# Fitting an antibody to a Bradyrhizobium helical bundle

The target is a four helix bundle protein from Bradyrhizobium, possibly one domain of a longer chain. Its site is largely helical, mixing charged side chains with hydrophobic ones. The binder is an antibody Fv.

Target sequence: MEPKAASLNLRADDILEGAAAIAEFLFGSREHRRKVYYLAETSRLPVFRLGSVLCARKSVLAGFIKGQEKQPIRLLHLRAQIVALTGTIRQLEQAGFDTSETRHLVARRRAELKGMSRR

Starting design: VH: EVQLVESGGGLVQPGGSLRLSCAASGFTISDYLMNWVRQAPGKGLEWVSYILRIEDRTYYADSVKGRFTISRDNAKNSLYLQMNSLRAEDTAVYYCARHGYIENEYYTTAPMLYWGQGTLVTVSS VL: DIVMTQSPLSLPVTPGEPASISCRSSQSVVFTPLMNKLDWYLQKPGQSPQLLIYLASNRASGVPDRFSGSGSGTDFTLKISRVEAEDVGVYYCMQPWDLPTFGQGTRLEIK

Computed backbone of the complex, before any changes:
């Protein structure tokens, strides 16, 4: 079981300070700082400034990258939710608990996913 | 609506200097990423320099670095290229170009959508 | 610097026939699966360059559907399904992934 320690450090772990840190997160190397500035303007990366320092939130950048895929981010979240809820159903069955509410949630997510996939 | 008009080209001797201007109309020049792109006679396109919106950060092709300076004057709504220590290989038509945004639910991109007519620089003895 | 290599450099075409231009980058220009940072420009005789294709495969506004772009990573292709007289000019690929660089250009002519 993973503790909640990561959420307690959200400011330090979720904020990238400086274009070099952003470059490392996006491209695997701090040497790509210039590219961060350029792509921020040509691809509208969700960056912000704290004084003169260019910053970004990791979670917002990750969401931006996922939104650039051919699939809407909601579709990817629905797929992940279905997997998680299906695992929950198995746990509830093994423990002898009612699964009807959880199965309803899966059905709704699958219906939404099917509708989005046809778009 | 969006117009870019280059000027300041001409004949100059090697080692000389020249300042190119690009007058912008239909938009505020400080709001956009701006480029200089050149084309030697009978040759292909070569990117020269750009100036970003953010802090007016400037970048240059290796072939001109240290000799050319891109700048803009927001009051005059104009882009400039100061060219020093000119060489014969700098002979070209110089274009200014502005990016334009294209975006939808899935992406945002900014290609060079608007180009001026160009101004000729000839570096010759 | 990312080197862009076009082939062929000269392309004489009979009107109504298809044309195909290859562009290869010296390194990947992929940002995301939807963003292959590769644009195509056309420079008609006596004119400034104009955008044809952005992000490898998307036609710019007003570009006829006989133009199509494809490819990913390092290998890209521009196709014209039926060449018309107004298609004469020089075609350039360009990568806006890093400091911009153009291919050498492909001169399309009607023979």

All structures and outcomes here come from computation, and none has been measured in an experiment. Numbering runs sequentially along each chain, without an antibody scheme. Binder residues are marked heavy or light, and unmarked residues belong to the target. Each step alters the working design, the best so far.

## Around target R34, Y38 and E41

Step 1. What follows from R to K at heavy position 53 and K to L at light position 37? The heavy arginine rests on target E41 and makes a backbone hydrogen bond to it. The light lysine hydrogen-bonds to S43.

Result: The modelled interface improves, and this becomes the working design. Heavy K53 keeps both E41 contacts, while light L37 only grazes Y38. The pose shifts: heavy Y50 gains a hydrogen bond to R34, heavy Y101 reaches T42, and heavy Y106 trades K70 for M116. The benefit may come from this repositioning, though neither replacement can be credited alone.

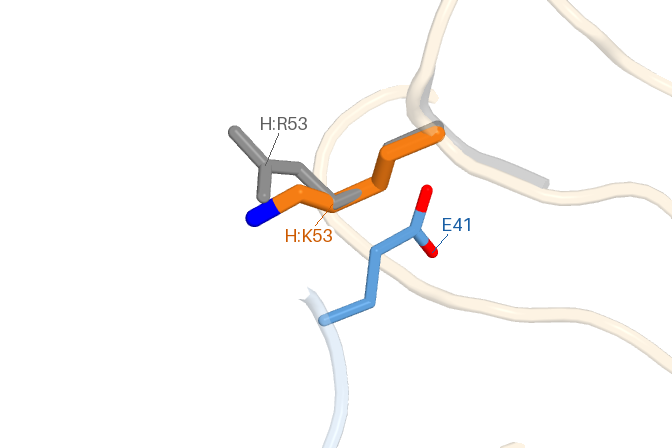
Heavy R to K at position 53 beside target E41, with the old binder overlaid on the new pose (old side chain gray, new orange, target blue). In every panel, a dashed line is a polar contact in that particular model; only those that persist from model to model count as bonds in the text.

Step 2. How does the design respond to Y to Q at heavy position 50 and D to L at light position 98? The tyrosine hydrogen-bonds to target R34 and lies against Y38, and the aspartate forms a salt bridge with R34.

Result: The predicted loss is large, and no reliable pose emerges. Both replacements alter partners of R34. Leucine cannot balance its charge, and glutamine may be too short to stand in for tyrosine.

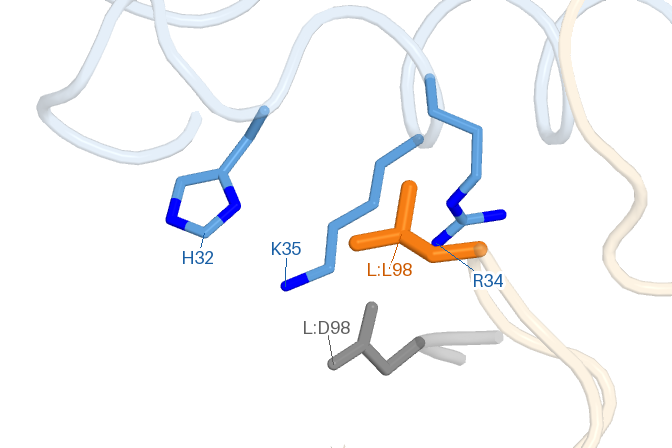
Light D to L at position 98, overlaid on the earlier pose near target R34 and K35.

Step 3. What about L to F at heavy position 33, Y to F at heavy position 50 and M to I at light position 35? The leucine and tyrosine touch target Y38, the tyrosine also bonds to R34, and the methionine meets S43 and Q68.

Result: The modelled interface deteriorates sharply, leaving the pose uncertain. Phenylalanine lacks the hydroxyl for the R34 bond, and an extra ring could crowd Y38.

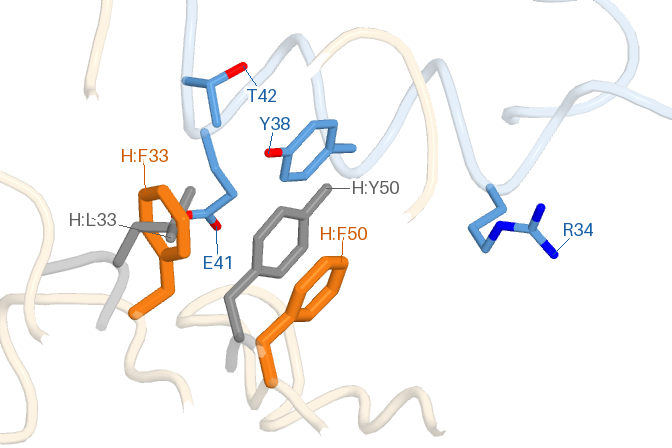
Heavy L to F at position 33 and Y to F at position 50, with target R34 and Y38.

## Heavy CDR3 and light CDR1

Step 4. What comes of Y to L at heavy position 106, F to Y at light position 31 and S to G at light position 57? The tyrosine packs against target Q71 and M116 and makes a backbone hydrogen bond to Q68. The phenylalanine sits among F27, L39, L45, F64 and I65. The serine has no lasting contact.

Result: This is a large predicted loss. Light Y31 touches L39 and Q68 but leaves the rest of the hydrophobic patch, where a hydroxyl is probably unwelcome. Heavy L106 makes only glancing contacts, and heavy E103 loses its salt bridge with R44.

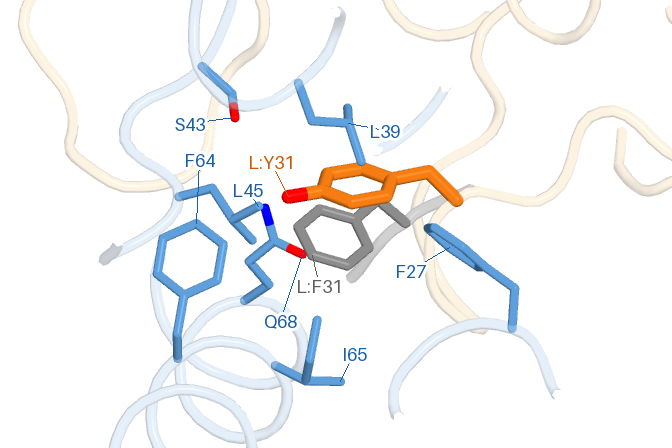
Light F to Y at position 31 among target F27, L39, F64, I65 and Q68.

Step 5. What is the effect of R to H at heavy position 57 with P to A at light position 33? The arginine lies on target Y37 and hydrogen-bonds to it, while the proline touches E69.

Result: The modelled interface holds about level, so the working design stays. Both new residues keep the packing, and the hydrogen bond to Y37 disappears, suggesting that it matters little.

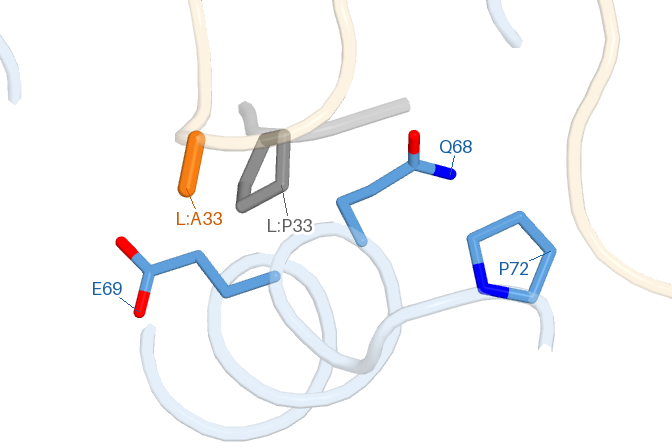
Light P to A at position 33 beside target Q68, E69 and P72.

Step 6. Where do Y to T at heavy position 106 and L to I at light position 34 lead? The tyrosine contacts target Q68, Q71 and M116, and the leucine contacts Q68, Q71 and P72.

Result: They bring a predicted loss. Heavy T106 retains only Q71, light I34 lets go of P72, and light T32 loses a hydrogen bond to Q68. Side chains that branch close to the backbone may lack the reach needed here.

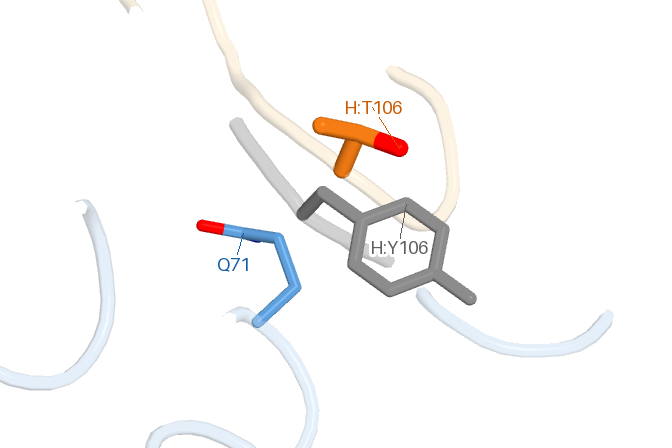
Heavy Y to T at position 106 near target Q71, with the old binder overlaid on the new pose.

## Heavy CDR2 and neighboring loops

Step 7. How do the heavy replacements L to M at position 52, E to D at position 55 and T to I at position 58 fare? The leucine rests on target Y37 and E41, the glutamate brushes S52, and the threonine has no regular partner.

Result: The modelled interface improves, and all three enter the working design. Heavy M52 adds Y38 to its contacts, heavy D55 forms a salt bridge with R49, and heavy I58 stays clear of the target. Flexible packing and charge pairing plausibly outweigh the losses, which include heavy Y50's contact with Y38 and heavy R57's bond to Y37.

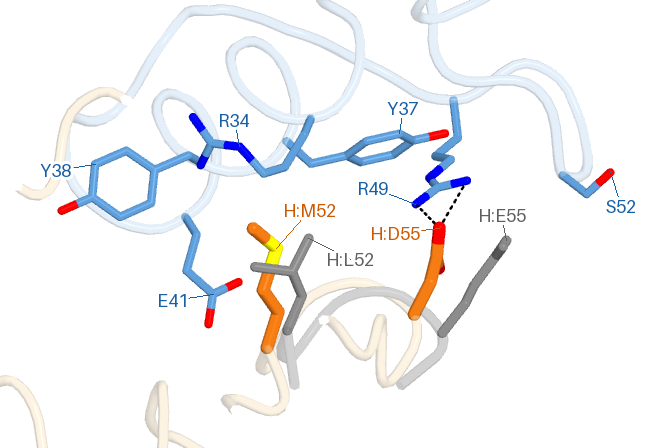
Heavy L to M at position 52 and E to D at position 55, with target Y37, Y38, E41 and R49.

Step 8. What happens with Y to S at heavy position 106, R to L at light position 59 and D to I at light position 98? The tyrosine now lies against target L75 and M116. The arginine makes no persistent contact, and the aspartate just skims R34 and K35.

Result: The modelled interface deteriorates. Heavy S106 only grazes Q68, probably being too small to replace the ring. Light I98 packs against K35, but heavy Y50 and light W97 lose their hydrogen bonds to R34.

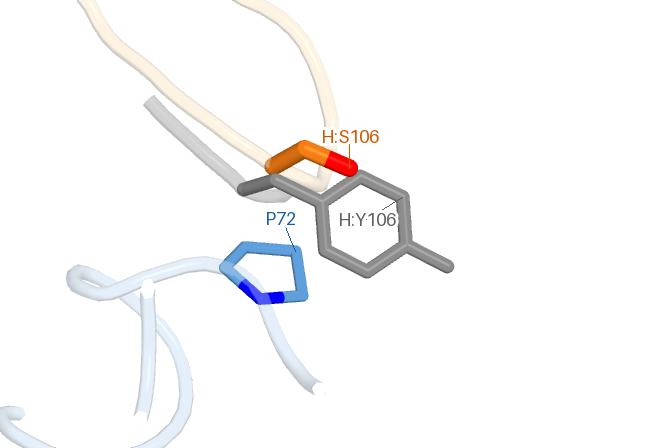
Heavy Y to S at position 106 near target P72, with the old binder overlaid on the new pose.

Step 9. What do Y to H at heavy position 59 and Y to T at heavy position 107 do? The first tyrosine lies against target R34, and the second scarcely reaches Q68.

Result: A large predicted loss follows. Heavy H59 still meets R34 and heavy T107 remains marginal, so the local contacts explain little. The pose moves, however, breaking heavy Y50's bond to R34 and heavy T108's to S43. The rings may help position their loops.

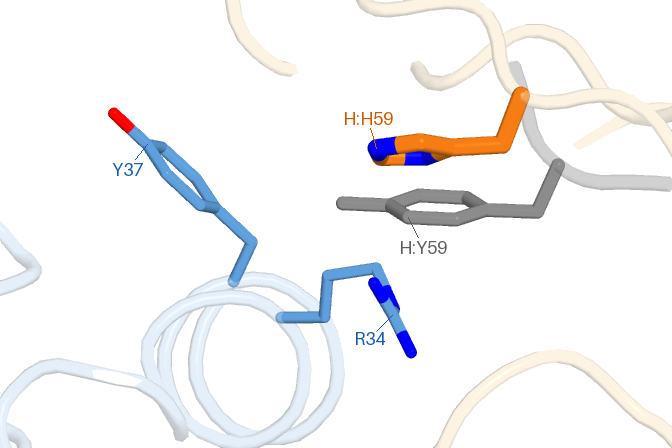
Heavy Y to H at position 59 with target R34 and Y37.

Step 10. How do Y to D at heavy position 106, A to V at heavy position 110 and D to Y at light position 98 work together? The tyrosine covers target L75 and M116, the alanine sits against T42, and the aspartate lightly contacts R34 and K35.

Result: The modelled interface deteriorates severely, with no dependable pose. A carboxylate is a poor match for L75 and M116, and the bulkier residues could clash, but the causes cannot be separated.

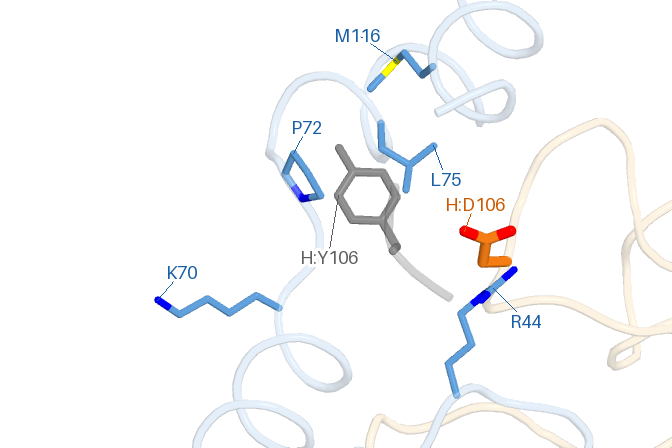
Heavy Y to D at position 106, overlaid on the earlier pose near target L75 and M116.

Step 11. What results from D to E at heavy position 55 and F to L at light position 31? The aspartate pairs with target R49, and the phenylalanine nestles among F27, L39, F64 and I65.

Result: The predicted loss is large. Heavy E55 keeps the salt bridge, whereas light L31 holds only L39, making it the likelier cause. Taken with step 4, this suggests that the patch prefers a full aromatic ring without a polar tip.

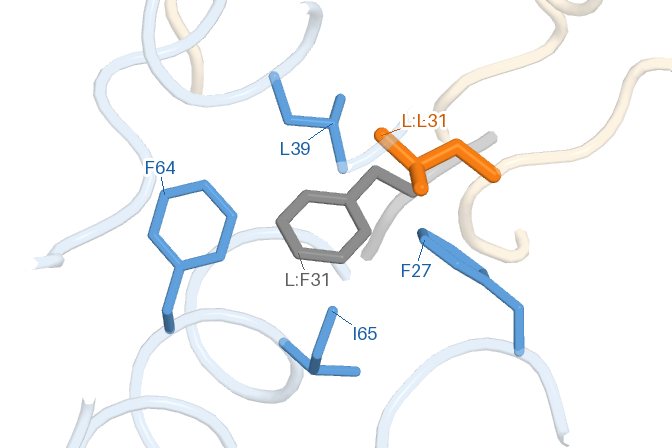
Light F to L at position 31 among target F27, L39, F64 and I65.

Step 12. What about Y to F at heavy position 50, I to V at heavy position 54 and P to D at light position 33? The tyrosine bonds to target R34. The isoleucine packs against Y37 and E41, with a backbone hydrogen bond to E41, and the proline touches E69.

Result: No trustworthy pose forms, and the predicted loss is again large. The hydroxyl for R34 is gone, valine offers less packing surface, and aspartate could repel E69. Any of these may contribute.

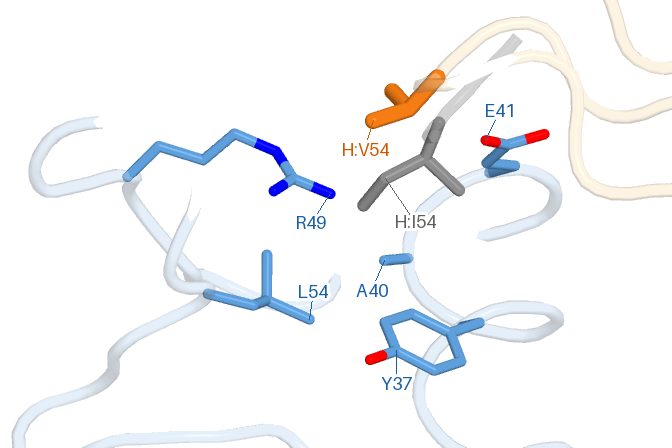
Heavy I to V at position 54 near target Y37, A40 and E41.

## Around target R34, R44 and Q68

Step 13. How does the design take N to S at heavy position 104, T to F at light position 32 and L to E at light position 34? The asparagine brushes target M116 and S117. The threonine hydrogen-bonds to Q68, and the leucine rests on Q68 and Q71.

Result: The modelled interface deteriorates. Light F32 packs against I65 and Q68 but cannot supply the hydrogen bond. Light E34 hardly meets Q68, and heavy S104 has no stable contact. The added packing apparently fails to cover these losses.

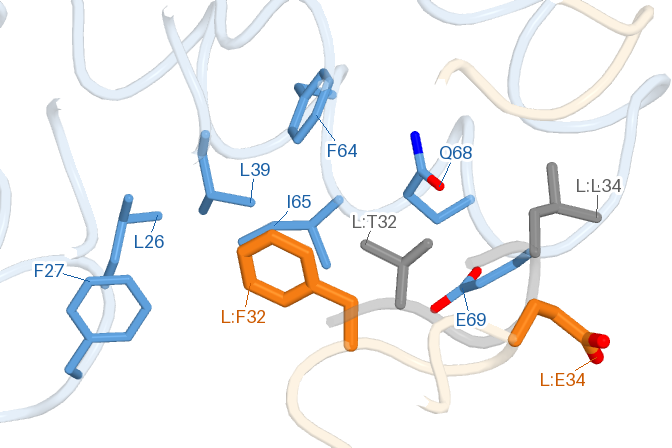
Light T to F at position 32 and L to E at position 34, near target I65, Q68 and E69.

Step 14. What follows the heavy replacements Y to R at position 50, R to K at position 57 and Y to F at position 106? The original residues respectively bond to target R34, lie on Y37, and cover L75 and M116.

Result: The modelled interface deteriorates greatly, and the pose cannot be resolved. Heavy R50 would put a positive charge beside R34, a plausible cause that obscures the effects of the milder replacements.

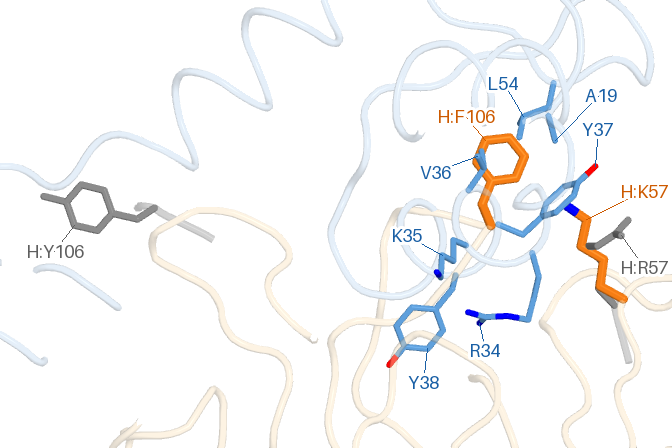
Heavy Y to F at position 106 and R to K at position 57, overlaid on the earlier pose, with target R34, Y37 and Y38.

Step 15. What is the effect of Y to S at heavy position 107 and T to I at heavy position 108? The tyrosine skims target Q68. The threonine packs against S43 and R44 and hydrogen-bonds to both, the S43 link being a backbone bond.

Result: There is no clear predicted gain or loss, and the working design stands. In a shifted pose, heavy I108 meets I73, heavy S107 makes a backbone hydrogen bond to R44, and heavy Y101 and heavy T109 bond to the T42 backbone. These new links seem to offset those given up.

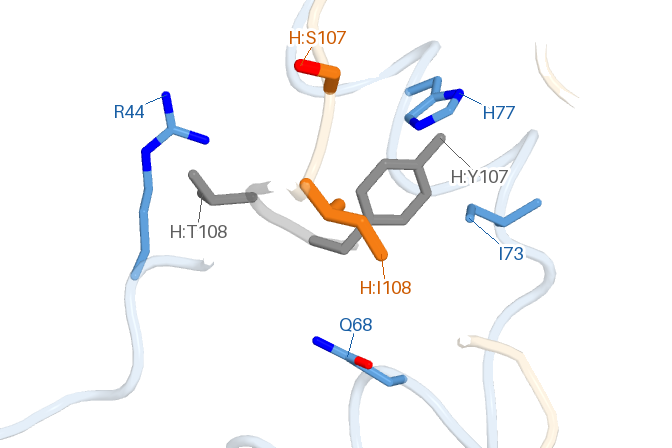
Heavy Y to S at position 107 and T to I at position 108, near target R44 and I73, with the old binder overlaid on the new pose.

Step 16. Where do K to N at heavy position 53, E to R at heavy position 105 and L to P at light position 99 lead? The lysine makes a backbone hydrogen bond to target E41, the glutamate has no consistent contact, and the leucine lies against R34.

Result: They produce a large predicted loss and a shifted pose. Heavy N53 keeps its bond, and heavy R105 finds no partner. Light P99 scarcely reaches R34, and light W97 loses its backbone bond to that residue, so proline may distort the loop.

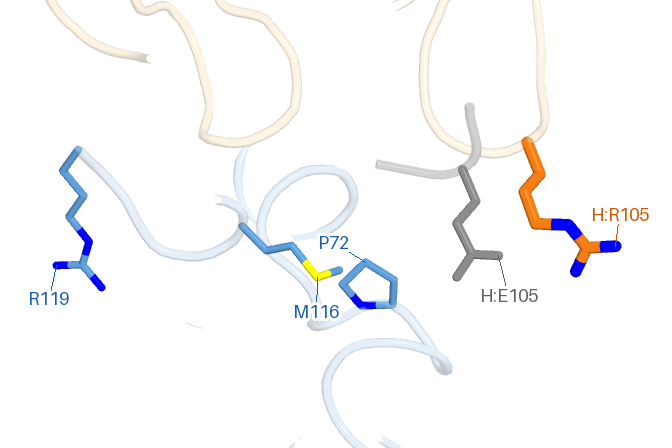
Heavy E to R at position 105 near target P72, M116 and R119.

Step 17. What comes of E to W at heavy position 105, T to Y at heavy position 108 and P to R at light position 33? The glutamate has no steady partner, the threonine bonds to target S43 and R44, and the proline touches E69.

Result: The modelled interface deteriorates. Heavy Y108 adds packing on T42 but drops the R44 hydrogen bond, and may displace heavy Y101, which leaves T42. Heavy W105 remains unengaged, and light R33 only grazes E69 despite their opposite charges.

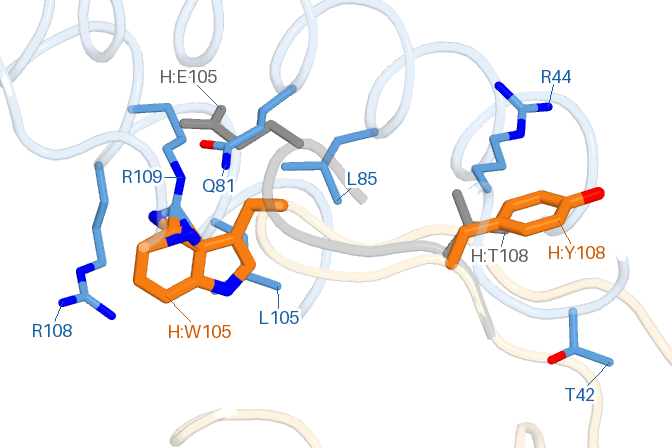
Heavy E to W at position 105 and T to Y at position 108, near target T42 and R44, with the old binder overlaid on the new pose.

## What this target wants

The best design comes from step 7 and carries heavy M52, K53, D55 and I58 along with light L37. It shows a large predicted gain over the start, although its interface is modelled with only moderate confidence.

Final design: VH: EVQLVESGGGLVQPGGSLRLSCAASGFTISDYLMNWVRQAPGKGLEWVSYIMKIDDRIYYADSVKGRFTISRDNAKNSLYLQMNSLRAEDTAVYYCARHGYIENEYYTTAPMLYWGQGTLVTVSS VL: DIVMTQSPLSLPVTPGEPASISCRSSQSVVFTPLMNLLDWYLQKPGQSPQLLIYLASNRASGVPDRFSGSGSGTDFTLKISRVEAEDVGVYYCMQPWDLPTFGQGTRLEIK

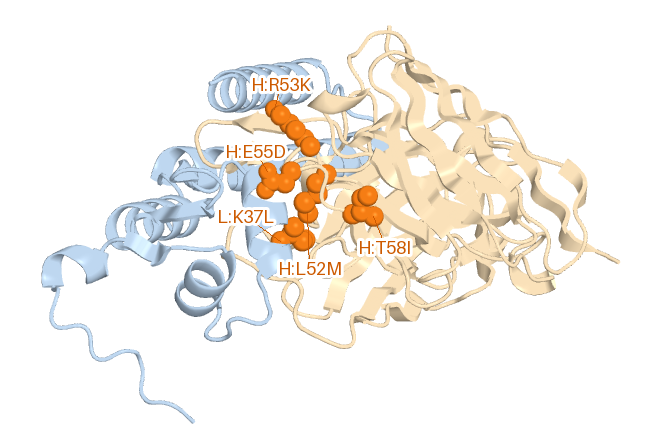
The final complex, with the target pale blue, the binder pale orange and the side chains that differ from the start as orange spheres.

Because every step combines replacements, the preferences at individual positions are inferences. The predictions favor phenylalanine at light position 31 for the hydrophobic patch around target F27, L39, F64 and I65, with light W97 also covering F27 and L39. They favor tyrosine at heavy position 50 to hydrogen-bond with R34, and at heavy position 106 to cover L75 and M116. Every variant that replaces either tyrosine brings a predicted loss.

Along target Y37, Y38 and E41, the favored arrangement is nonpolar packing from heavy L33, M52 and I54, supported by backbone hydrogen bonds to E41. Acids at heavy positions 55 and 103 complement R49 and R44. Light T32 and light L34 provide a small polar group and an aliphatic neighbor for Q68, while heavy Y59 and light L99 pack against R34.

The predictions tolerate histidine at heavy position 57 with alanine at light position 33, and serine at heavy position 107 with isoleucine at heavy position 108. They argue against stripping R34 of its partners, placing positive charge beside it, or shrinking or adding polarity to the ring that fills the hydrophobic patch.